Target, an archaeal NusA-like transcription termination signal-binding factor: MVIKLNADTIFQMRLFRDITYVSCTDCFQVNNTLIFVTKKGDVGKAIGPQGRNIKTLRDKTNKNIKILEQSADCCSLIKNYLFPIKPKNCELVDQDGRQTAQIEFNSSRERRYLLDNQQRGLKELKEIVARYYSAVKDIRIL

Starting binder, a nanobody: DVQLVESGGGLVQPGGSLRLSCAASESSFSKYIMAWYRQGPGEQRELVAVIDTRSEATYADSVKGRFTISRDNAKNMVYLLMSNLRPEDTAVYYCNRYNAKPWGQGTQVTVSS

Predicted complex (target, then binder):
């Protein structure tokens, strides 16, 4: 996917570096959530102690903030999205070239992270996955 | 809640210059990222320029090199100096905190011979 750089994206990537001292590899918006992607190993520094950098980014951008680690595959991306929740299992299931990601949680309370508020979390995750993994057509919660 | 009043618009010939002003009422103005937006006839509102709390600016490609955003924190003012104006710059220009609501009345800029 080619990142289209407009004034908003250019400014947001610069602001991220200025606040976190981490360069992001991607920056995009899903509804009212601004998502920054960092290289592997940089996500903790970007978040900052007690989420201090996220709070500052939220205040400056007037957006919800999500910082994700760059991932090698779809299930790794999903696990990074869910952090600190650790799903019991995440698998890609392939049926005739149509891939579905299946997520199993350890409890029904953890499932609510994706399903509450009219499935806002699940809708957001689906858009993020679609950005990087076009073969994945759906995400199912077991 | 910050009250913002835009001014300085008008009718100008192509190649001309205008300076837009944005007066803010809030004493904590220096804490905010400020931006100029514009909306042309039948178009969506677009970000033109944004200036952070350290006075560093970012510009839309369409105005880069022609427009300059600046701020005066002592006077609670933001400015947009527009040079080498083109008919496609015709729009209502709005000042606001970055990504904030509500929008003010704006100031009309018309570039026409």
């Amino acid at each position: 996917m080619v990142i289209k750089l407009n004034a908003d994206t250019i400014f947001q990537m610069r602001l991220f570096r200025d606040i976190t001292y981490v360069s992001c590899t991607d920056c995009f918006q899903v509804n009212n959530t601004l998502i920054f992607v960092t290289k592997k190993g940089d996500v903790g520094k970007a978040i900052g102690p007690q989420g201090r950098n996220i709070k500052t980014l939220r205040d400056k951008t007037n957006k919800n903030i999500k910082i994700l680690e760059q991932s090698a595959d779809c299930c790794s991306l999903i696990k990074n999205y869910l952090f600190p929740i650790k799903p019991k299992n995440c698998e890609l299931v392939d049926q005739d070239g149509r891939q579905t990601a299946q997520i199993e949680f350890n409890s029904s309370r953890e499932r609510r992270y994706l399903l509450d508020n009219q499935q806002r979390g699940l809708k957001e995750l689906k858009e993020i996955v679609a950005r990087y993994y076009s073969a994945v057509k759906d995400i199912r919660i077991l | 809640d910050v009250q913002l009043v835009e001014s300085g618009g008008g009718l100008v010939q192509p190649g001309g210059s205008l300076r837009l002003s944005c007066a803010a009422s809030e004493s904590s103005f220096s804490k905010y990222i400020m931006a100029w937006y514009r909306q042309g006839p039948g178009e969506q509102r677009e970000l033109v320029a944004v200036i952070d709390t350290r006075s560093e600016a970012t510009y839309a490609d369409s105005v880069k090199g022609r427009f300059t955003i600046s701020r005066d924190n002592a006077k609670n003012m933001v400015y947009l100096l527009m040079s080498n104006l083109r008919p496609e710059d015709t729009a209502v220009y709005y000042c606001n905190r970055y990504n904030a609501k509500p929008w003010g009345q704006g100031t009309q800029v018309t570039v026409s011979s």

The site was mostly helical. The target's Phe11 lay among the nonpolar Ala7, Ile10 and Leu15, with Asp8, Gln12, Arg14 and Asp18 nearby. A second helix contributed Lys60 and Thr61, followed by a loop carrying Asn62 and Lys63. The binder met this surface with all three CDRs and framework residue Leu47 (numbering is sequential, not an antibody scheme). Nothing was measured experimentally: structures and binding effects alike were computational predictions.

## Trial 1: I33S and D52G

The binder's Ile33, in CDR1, rested against the target's Phe11, Leu15 and Lys60. Its Asp52, in CDR2, touched Phe11 and formed a salt bridge with Arg14, close to the like-charged Asp18. With I33S and D52G, predicted binding deteriorated sharply relative to the starting design. No reliable pose emerged. Both changes stripped material from around Phe11, a plausible cause, though their effects could not be separated.

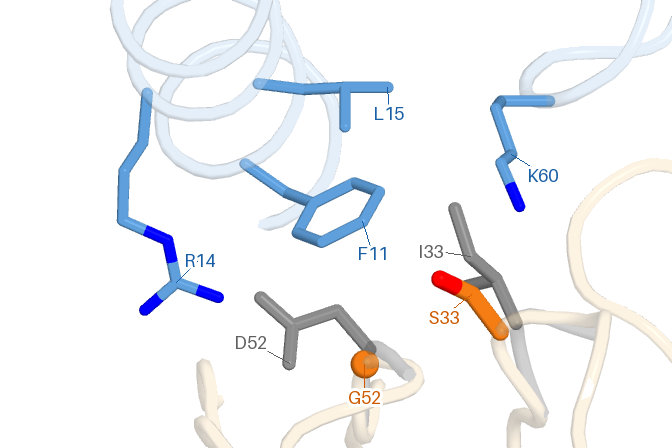
I33S and D52G, laid onto the earlier pose, with old side chains in gray, new ones in orange and the target's Phe11, Arg14, Leu15 and Lys60 in blue. Here and below, any dashes link polar atoms that lie close in one sampled model; the discussion ignores those that don't recur across predictions.

## Trial 2: K31R and N99L

The binder's Lys31 made a backbone hydrogen bond to the target's Lys60, while Asn99, in CDR3, hydrogen-bonded to the target's Thr61 backbone and lay against Lys63. For the K31R/N99L variant, predicted affinity fell steeply. The complex could not be modelled with confidence. Leucine cannot reproduce asparagine's side-chain hydrogen bond, making it the likelier culprit beside a conservative lysine-to-arginine swap.

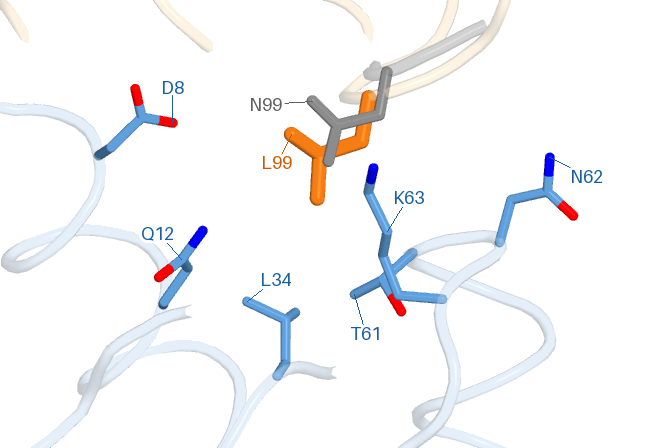
N99L beside the target's Thr61, Asn62 and Lys63.

## Trial 3: R54H and N99D

In CDR2, the binder's Arg54 only grazed the target's Asp18; Asn99 still held the Thr61 backbone. R54H with N99D was predicted to make the nanobody bind much worse. Its placement became uncertain. Aspartate keeps asparagine's shape but cannot donate a hydrogen bond to a backbone carbonyl, which may have mattered, although R54H could also have contributed.

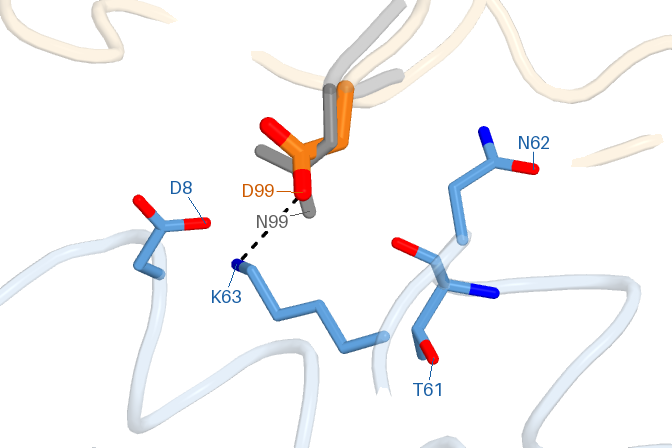
N99D near the target's Asp8, Thr61, Asn62 and Lys63.

## Trial 4: T58V

The binder's Thr58, in CDR2, sat against the target's Ile10 and Phe11. With T58V, modelled binding improved, and this became the working design. Val58 kept those contacts and added Ala7. Valine is nearly threonine's shape, with a methyl in place of the hydroxyl, so the gain probably came from offering a wholly nonpolar side chain to a nonpolar patch.

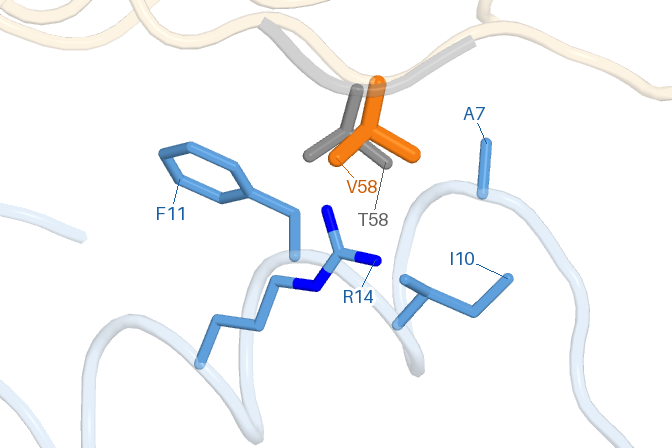
T58V with the target's Ala7, Ile10, Phe11 and Arg14.

## Trial 5: R54G and V58Y

In the working design, the binder's Arg54 formed a salt bridge with the target's Asp18, and Val58 covered Ala7, Ile10 and Phe11. For the R54G/V58Y variant, computed affinity dropped far below that of the working design. There was no dependable pose. Glycine gave up the charge pair, and tyrosine may have been too large for valine's place.

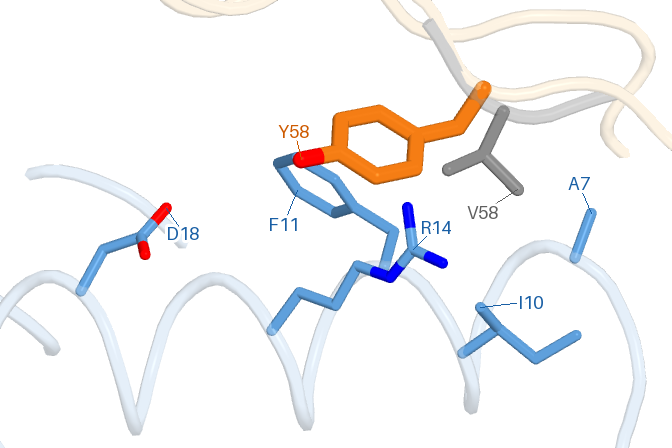
V58Y among the target's Ala7, Ile10, Phe11 and Arg14.

## Trial 6: A100M

The binder's Ala100, in CDR3, hardly reached the target's Asn62. A100M was predicted to make the nanobody bind worse, and the working design stayed as it was. Met100 did settle against Asn62, so the contacts did not explain the loss. A flexible, nonpolar side chain may simply gain little from a polar loop residue.

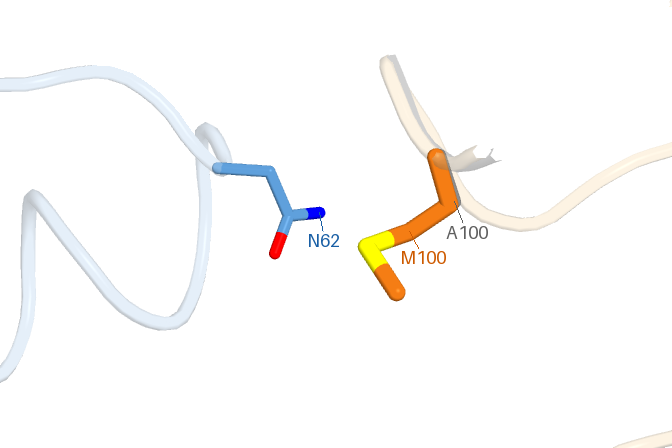
A100M next to the target's Asn62.

## Trial 7: T53Y, E56M, Y59T and A100M

Three CDR2 changes came together with A100M. The binder's Thr53, Tyr59 and Ala100 only brushed the target's Lys60, Ala7 and Asn62, respectively, and Glu56 had no persistent partner. Relative to the working design, predicted binding improved, and all four changes were carried forward.

Tyr53 now lay against Lys60, and Met56 spread over Phe11, Arg14 and Leu15. Thr59 remained marginal, while Met100 again met Asn62. An aromatic ring suits the hydrocarbon stem of lysine, and methionine can mould itself to a largely nonpolar surface. Positions 53 and 56 were thus the likely contributors, particularly as A100M alone had been unfavorable.

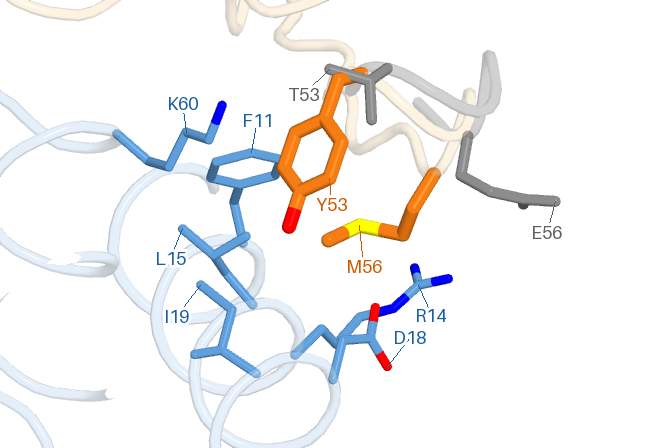
E56M and T53Y with the target's Phe11, Arg14, Leu15 and Lys60.

## Trial 8: K31S, M56E, V58L and N99L

The binder's Lys31 and Asn99 were hydrogen-bonded to the target's Lys60 and Thr61, while Met56 and Val58 covered the helix around Phe11. For the variant combining K31S, M56E, V58L and N99L, predicted affinity fell heavily. No convincing complex was obtained. Nonpolar packing and the CDR3 hydrogen bond were probably disturbed together, so no single change could be blamed.

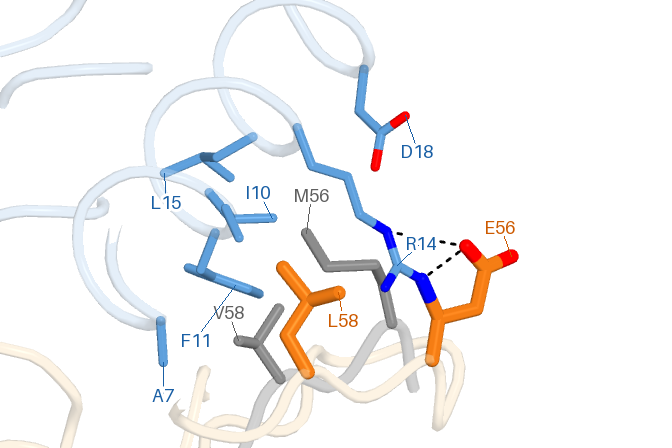
V58L and M56E facing the target's Ile10, Phe11, Arg14 and Leu15.

## Trial 9: V50P, D52E, V58I and N99L

The binder's Val50, Asp52 and Val58 all touched the target's Phe11, and Asn99 bonded to Thr61. Together, V50P, D52E, V58I and N99L were predicted to make the nanobody bind far worse.

The Phe11 contacts survived, Ile58 also reached Arg14, and Glu52 remained near the like-charged Asp18. Leu99 still touched Lys63 but lost the bond to Thr61. The binder's neighboring Tyr98 gained packing against Gln12 yet lost its backbone hydrogen bond to Asn62. A loosened grip on the target's loop was one plausible cause, and strain from proline in a binder strand another.

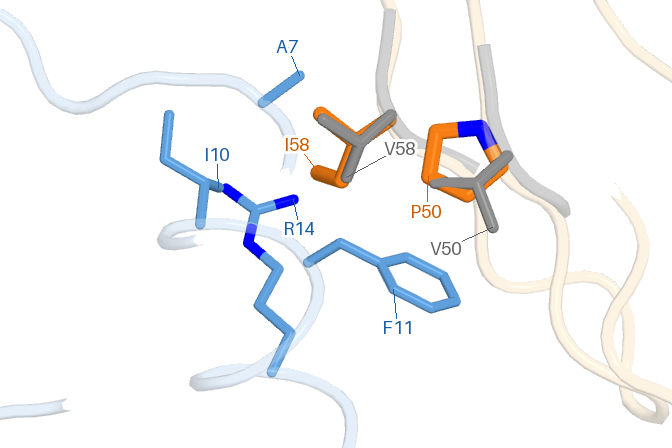
V58I and V50P beside the target's Ala7, Ile10, Phe11 and Arg14.

## Trial 10: K31W, V50M, M56D and V58Y

The binder's Lys31 bonded to the target's Lys60, while Val50, Met56 and Val58 surrounded Phe11. With K31W, V50M, M56D and V58Y, modelled binding deteriorated severely. The binder found no well-defined position. Larger side chains at 50 and 58 may have crowded Phe11, while aspartate put a charge where methionine had provided nonpolar cover.

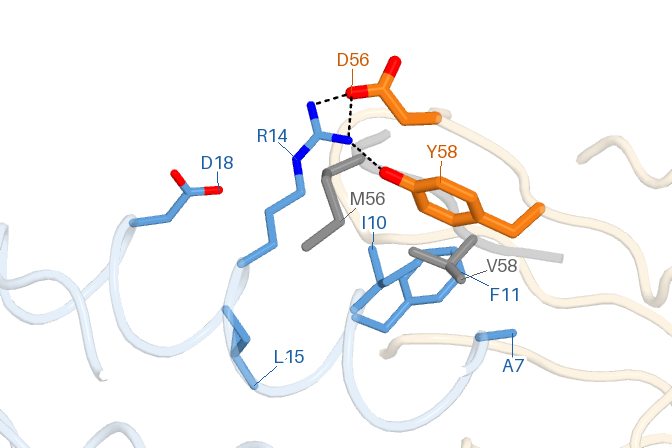
V58Y and M56D near the target's Ile10, Phe11, Arg14 and Leu15.

## Trial 11: Y53T and M56E

These changes restored two starting residues. The binder's Tyr53 had been lying against the target's Lys60, and Met56 against Phe11, Arg14 and Leu15. For the Y53T/M56E variant, predicted affinity fell relative to the working design. Thr53 scarcely reached Lys60, and Glu56 offered only a backbone hydrogen bond to Arg14. This supported the value of Tyr53 and Met56 as a pair, without dividing the credit between them.

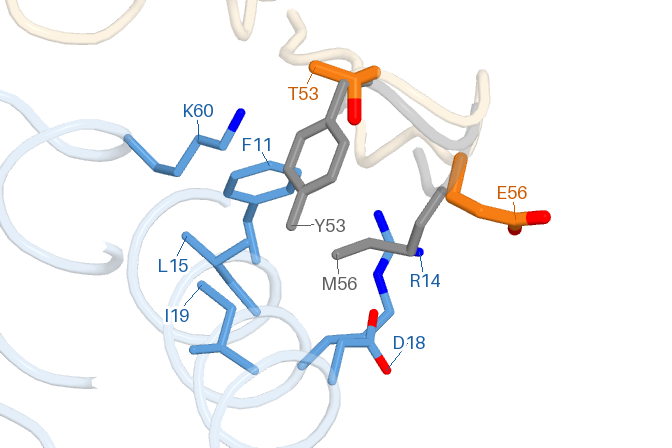
M56E and Y53T with the target's Phe11, Arg14, Leu15 and Lys60.

## Trial 12: I33V and D52S

The binder's Ile33 contacted the target's Phe11, Leu15 and Lys60. Asp52 touched Phe11 and sat near Asp18, without its original salt bridge to Arg14. I33V with D52S was predicted to make the nanobody bind better, and both entered the working design.

Val33 let go of Leu15 but kept Phe11 and Lys60, and Ser52 still touched Phe11. Removing the repulsion with Asp18 was a likely benefit, though not tested alone. Unlike the serine and glycine of trial 1, this pair kept a nonpolar residue at 33 and a side chain at 52.

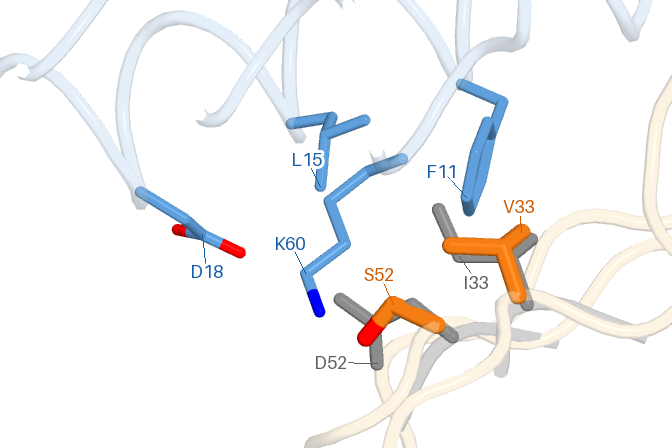
I33V and D52S beside the target's Phe11, Leu15, Asp18 and Lys60.

## Trial 13: V33T, S52P, T59I and N99S

The binder's Val33 and Ser52 both met the target's Phe11, Thr59 skimmed Ala7, and Asn99 bonded to Thr61. With V33T, S52P, T59I and N99S, computed binding deteriorated greatly. The pose was too uncertain to interpret. Threonine brought a hydroxyl toward Phe11, proline may have distorted CDR2, and serine may have been too short to reach Thr61.

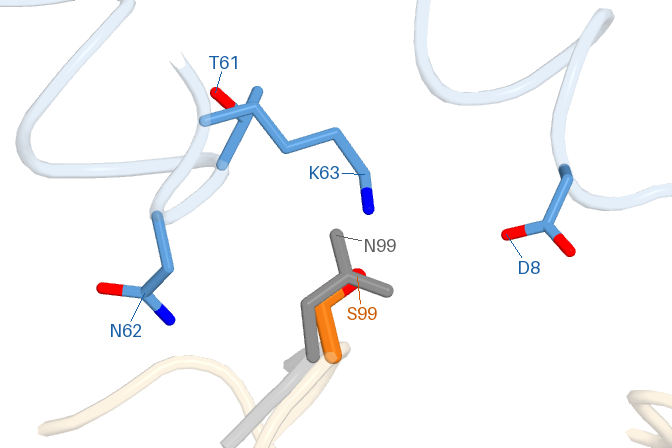
N99S near the target's Thr61, Asn62 and Lys63.

## Trial 14: S52H and Y98Q

The binder's Ser52 touched the target's Phe11. Tyr98, in CDR3, packed against Asp8 and Phe11, hydrogen-bonded to Asp8 and Gln12, and made a backbone hydrogen bond to Asn62. For the S52H/Y98Q variant, predicted affinity plunged. No trustworthy pose remained. Glutamine can form hydrogen bonds but lacks tyrosine's ring and reach, and histidine may have been too bulky at 52.

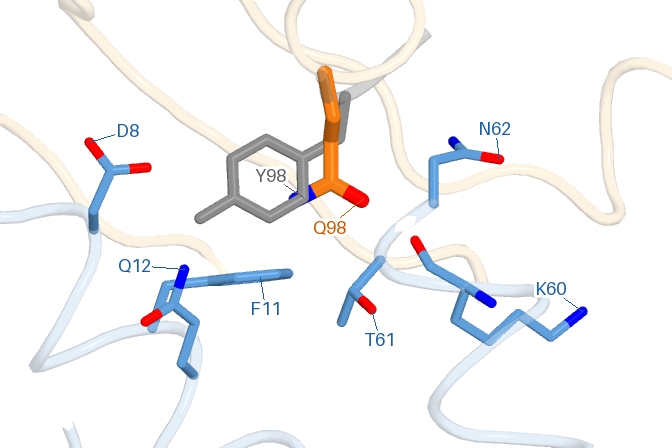
Y98Q, laid onto the earlier pose, with the target's Asp8, Phe11, Gln12 and Asn62.

## Trial 15: S52R

The binder's Ser52 lay against the target's Phe11, not far from Asp18. S52R was predicted to make the nanobody bind much worse. Arg52 kept Phe11, reached Leu15 and formed a salt bridge with Asp18, and the binder's Tyr98 picked up Thr61. However, Tyr53 lost its contact with Lys60. Accommodating the long side chain probably disturbed neighboring packing at a cost the salt bridge could not repay.

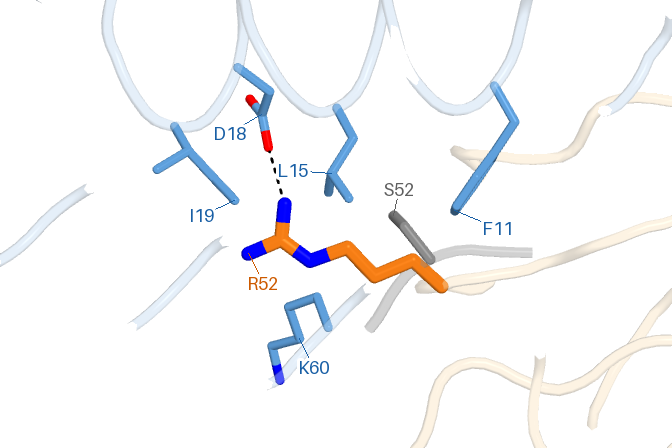
S52R among the target's Phe11, Leu15, Asp18 and Lys60.

## Trial 16: M56L

The binder's Met56 covered the target's Phe11, Arg14 and Leu15. With M56L, predicted binding remained essentially unchanged, and the working design kept methionine. Leu56 held Phe11 and Arg14 but not Leu15. Elsewhere on the binder, Arg54 gained a salt bridge with Asp18, while Val58 lost a contact it had acquired with Arg14. Either nonpolar side chain apparently served, with these shifts perhaps offsetting one another.

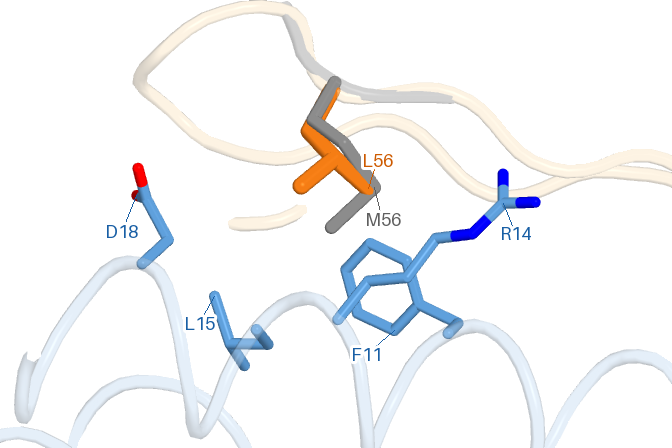
M56L with the target's Phe11, Arg14, Leu15 and Asp18.

## Trial 17: V33D

The binder's Val33 packed against the target's Phe11 and Lys60. For the V33D variant, modelled affinity fell sharply. Asp33 still touched Phe11 and formed a salt bridge with Lys60, but the binder lost contacts between Val58 and Arg14, Tyr98 and Asn62, and Asn99 and Lys63. Burying a carboxylate beside an aromatic ring was probably costly enough to unsettle the wider interface.

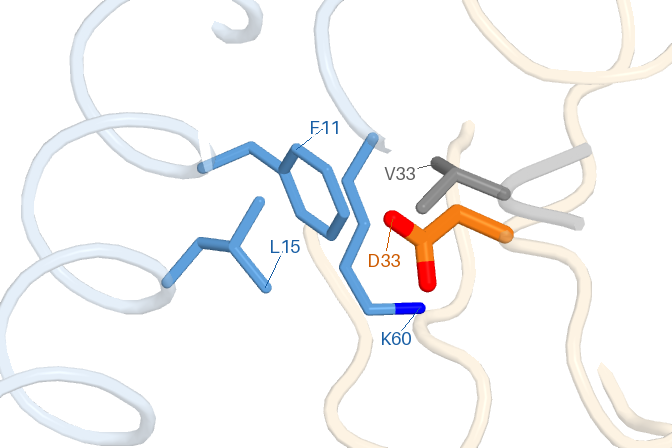
V33D beside the target's Phe11, Leu15 and Lys60.

## The final design and what this target wants

The best design came from trial 12 and carried I33V, D52S, T53Y, E56M, T58V, Y59T and A100M. It had a confidently modelled interface and was predicted to bind far better than the start.

Final sequence: DVQLVESGGGLVQPGGSLRLSCAASESSFSKYVMAWYRQGPGEQRELVAVISYRSMAVTADSVKGRFTISRDNAKNMVYLLMSNLRPEDTAVYYCNRYNMKPWGQGTQVTVSS

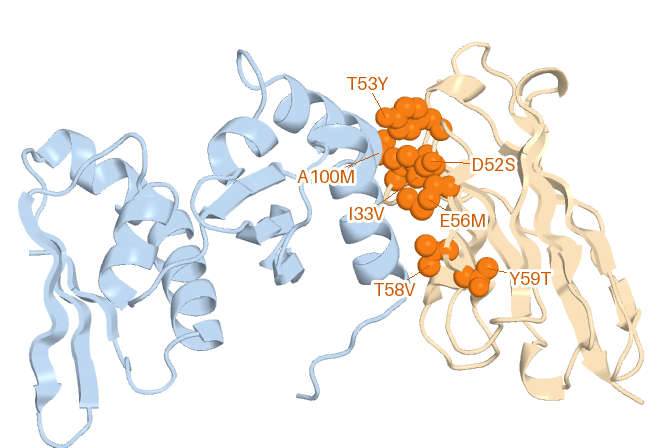
The final complex, with the target in pale blue, the binder in pale orange and side chains differing from the start as orange spheres.

The predictions favored a close-fitting, largely nonpolar surround for the target's Phe11: valine at binder positions 33, 50 and 58, methionine or leucine at 56, and a small, neutral serine at 52. Tyr53 supplied packing against the target's Lys60, and the untested Leu47 covered Ala7 and Asp8. Neither Thr59 nor Met100 showed a benefit of its own.

They also favored keeping the binder's hydrogen-bonding residues: Tyr98 for the target's Asp8, Gln12 and Asn62, Asn99 for the Thr61 backbone, and Lys31 with its backbone bond to Lys60. Every variant replacing one of these fared far worse, though always with other changes present.

The choices to avoid, on these predictions, were polar residues at 33, long side chains at 52 and, less certainly, acids at 56, tyrosine at 58 and proline at 50 or 52. Above all, new salt bridges from positions 33 and 52 were poor substitutes for compact, uncharged packing around Phe11.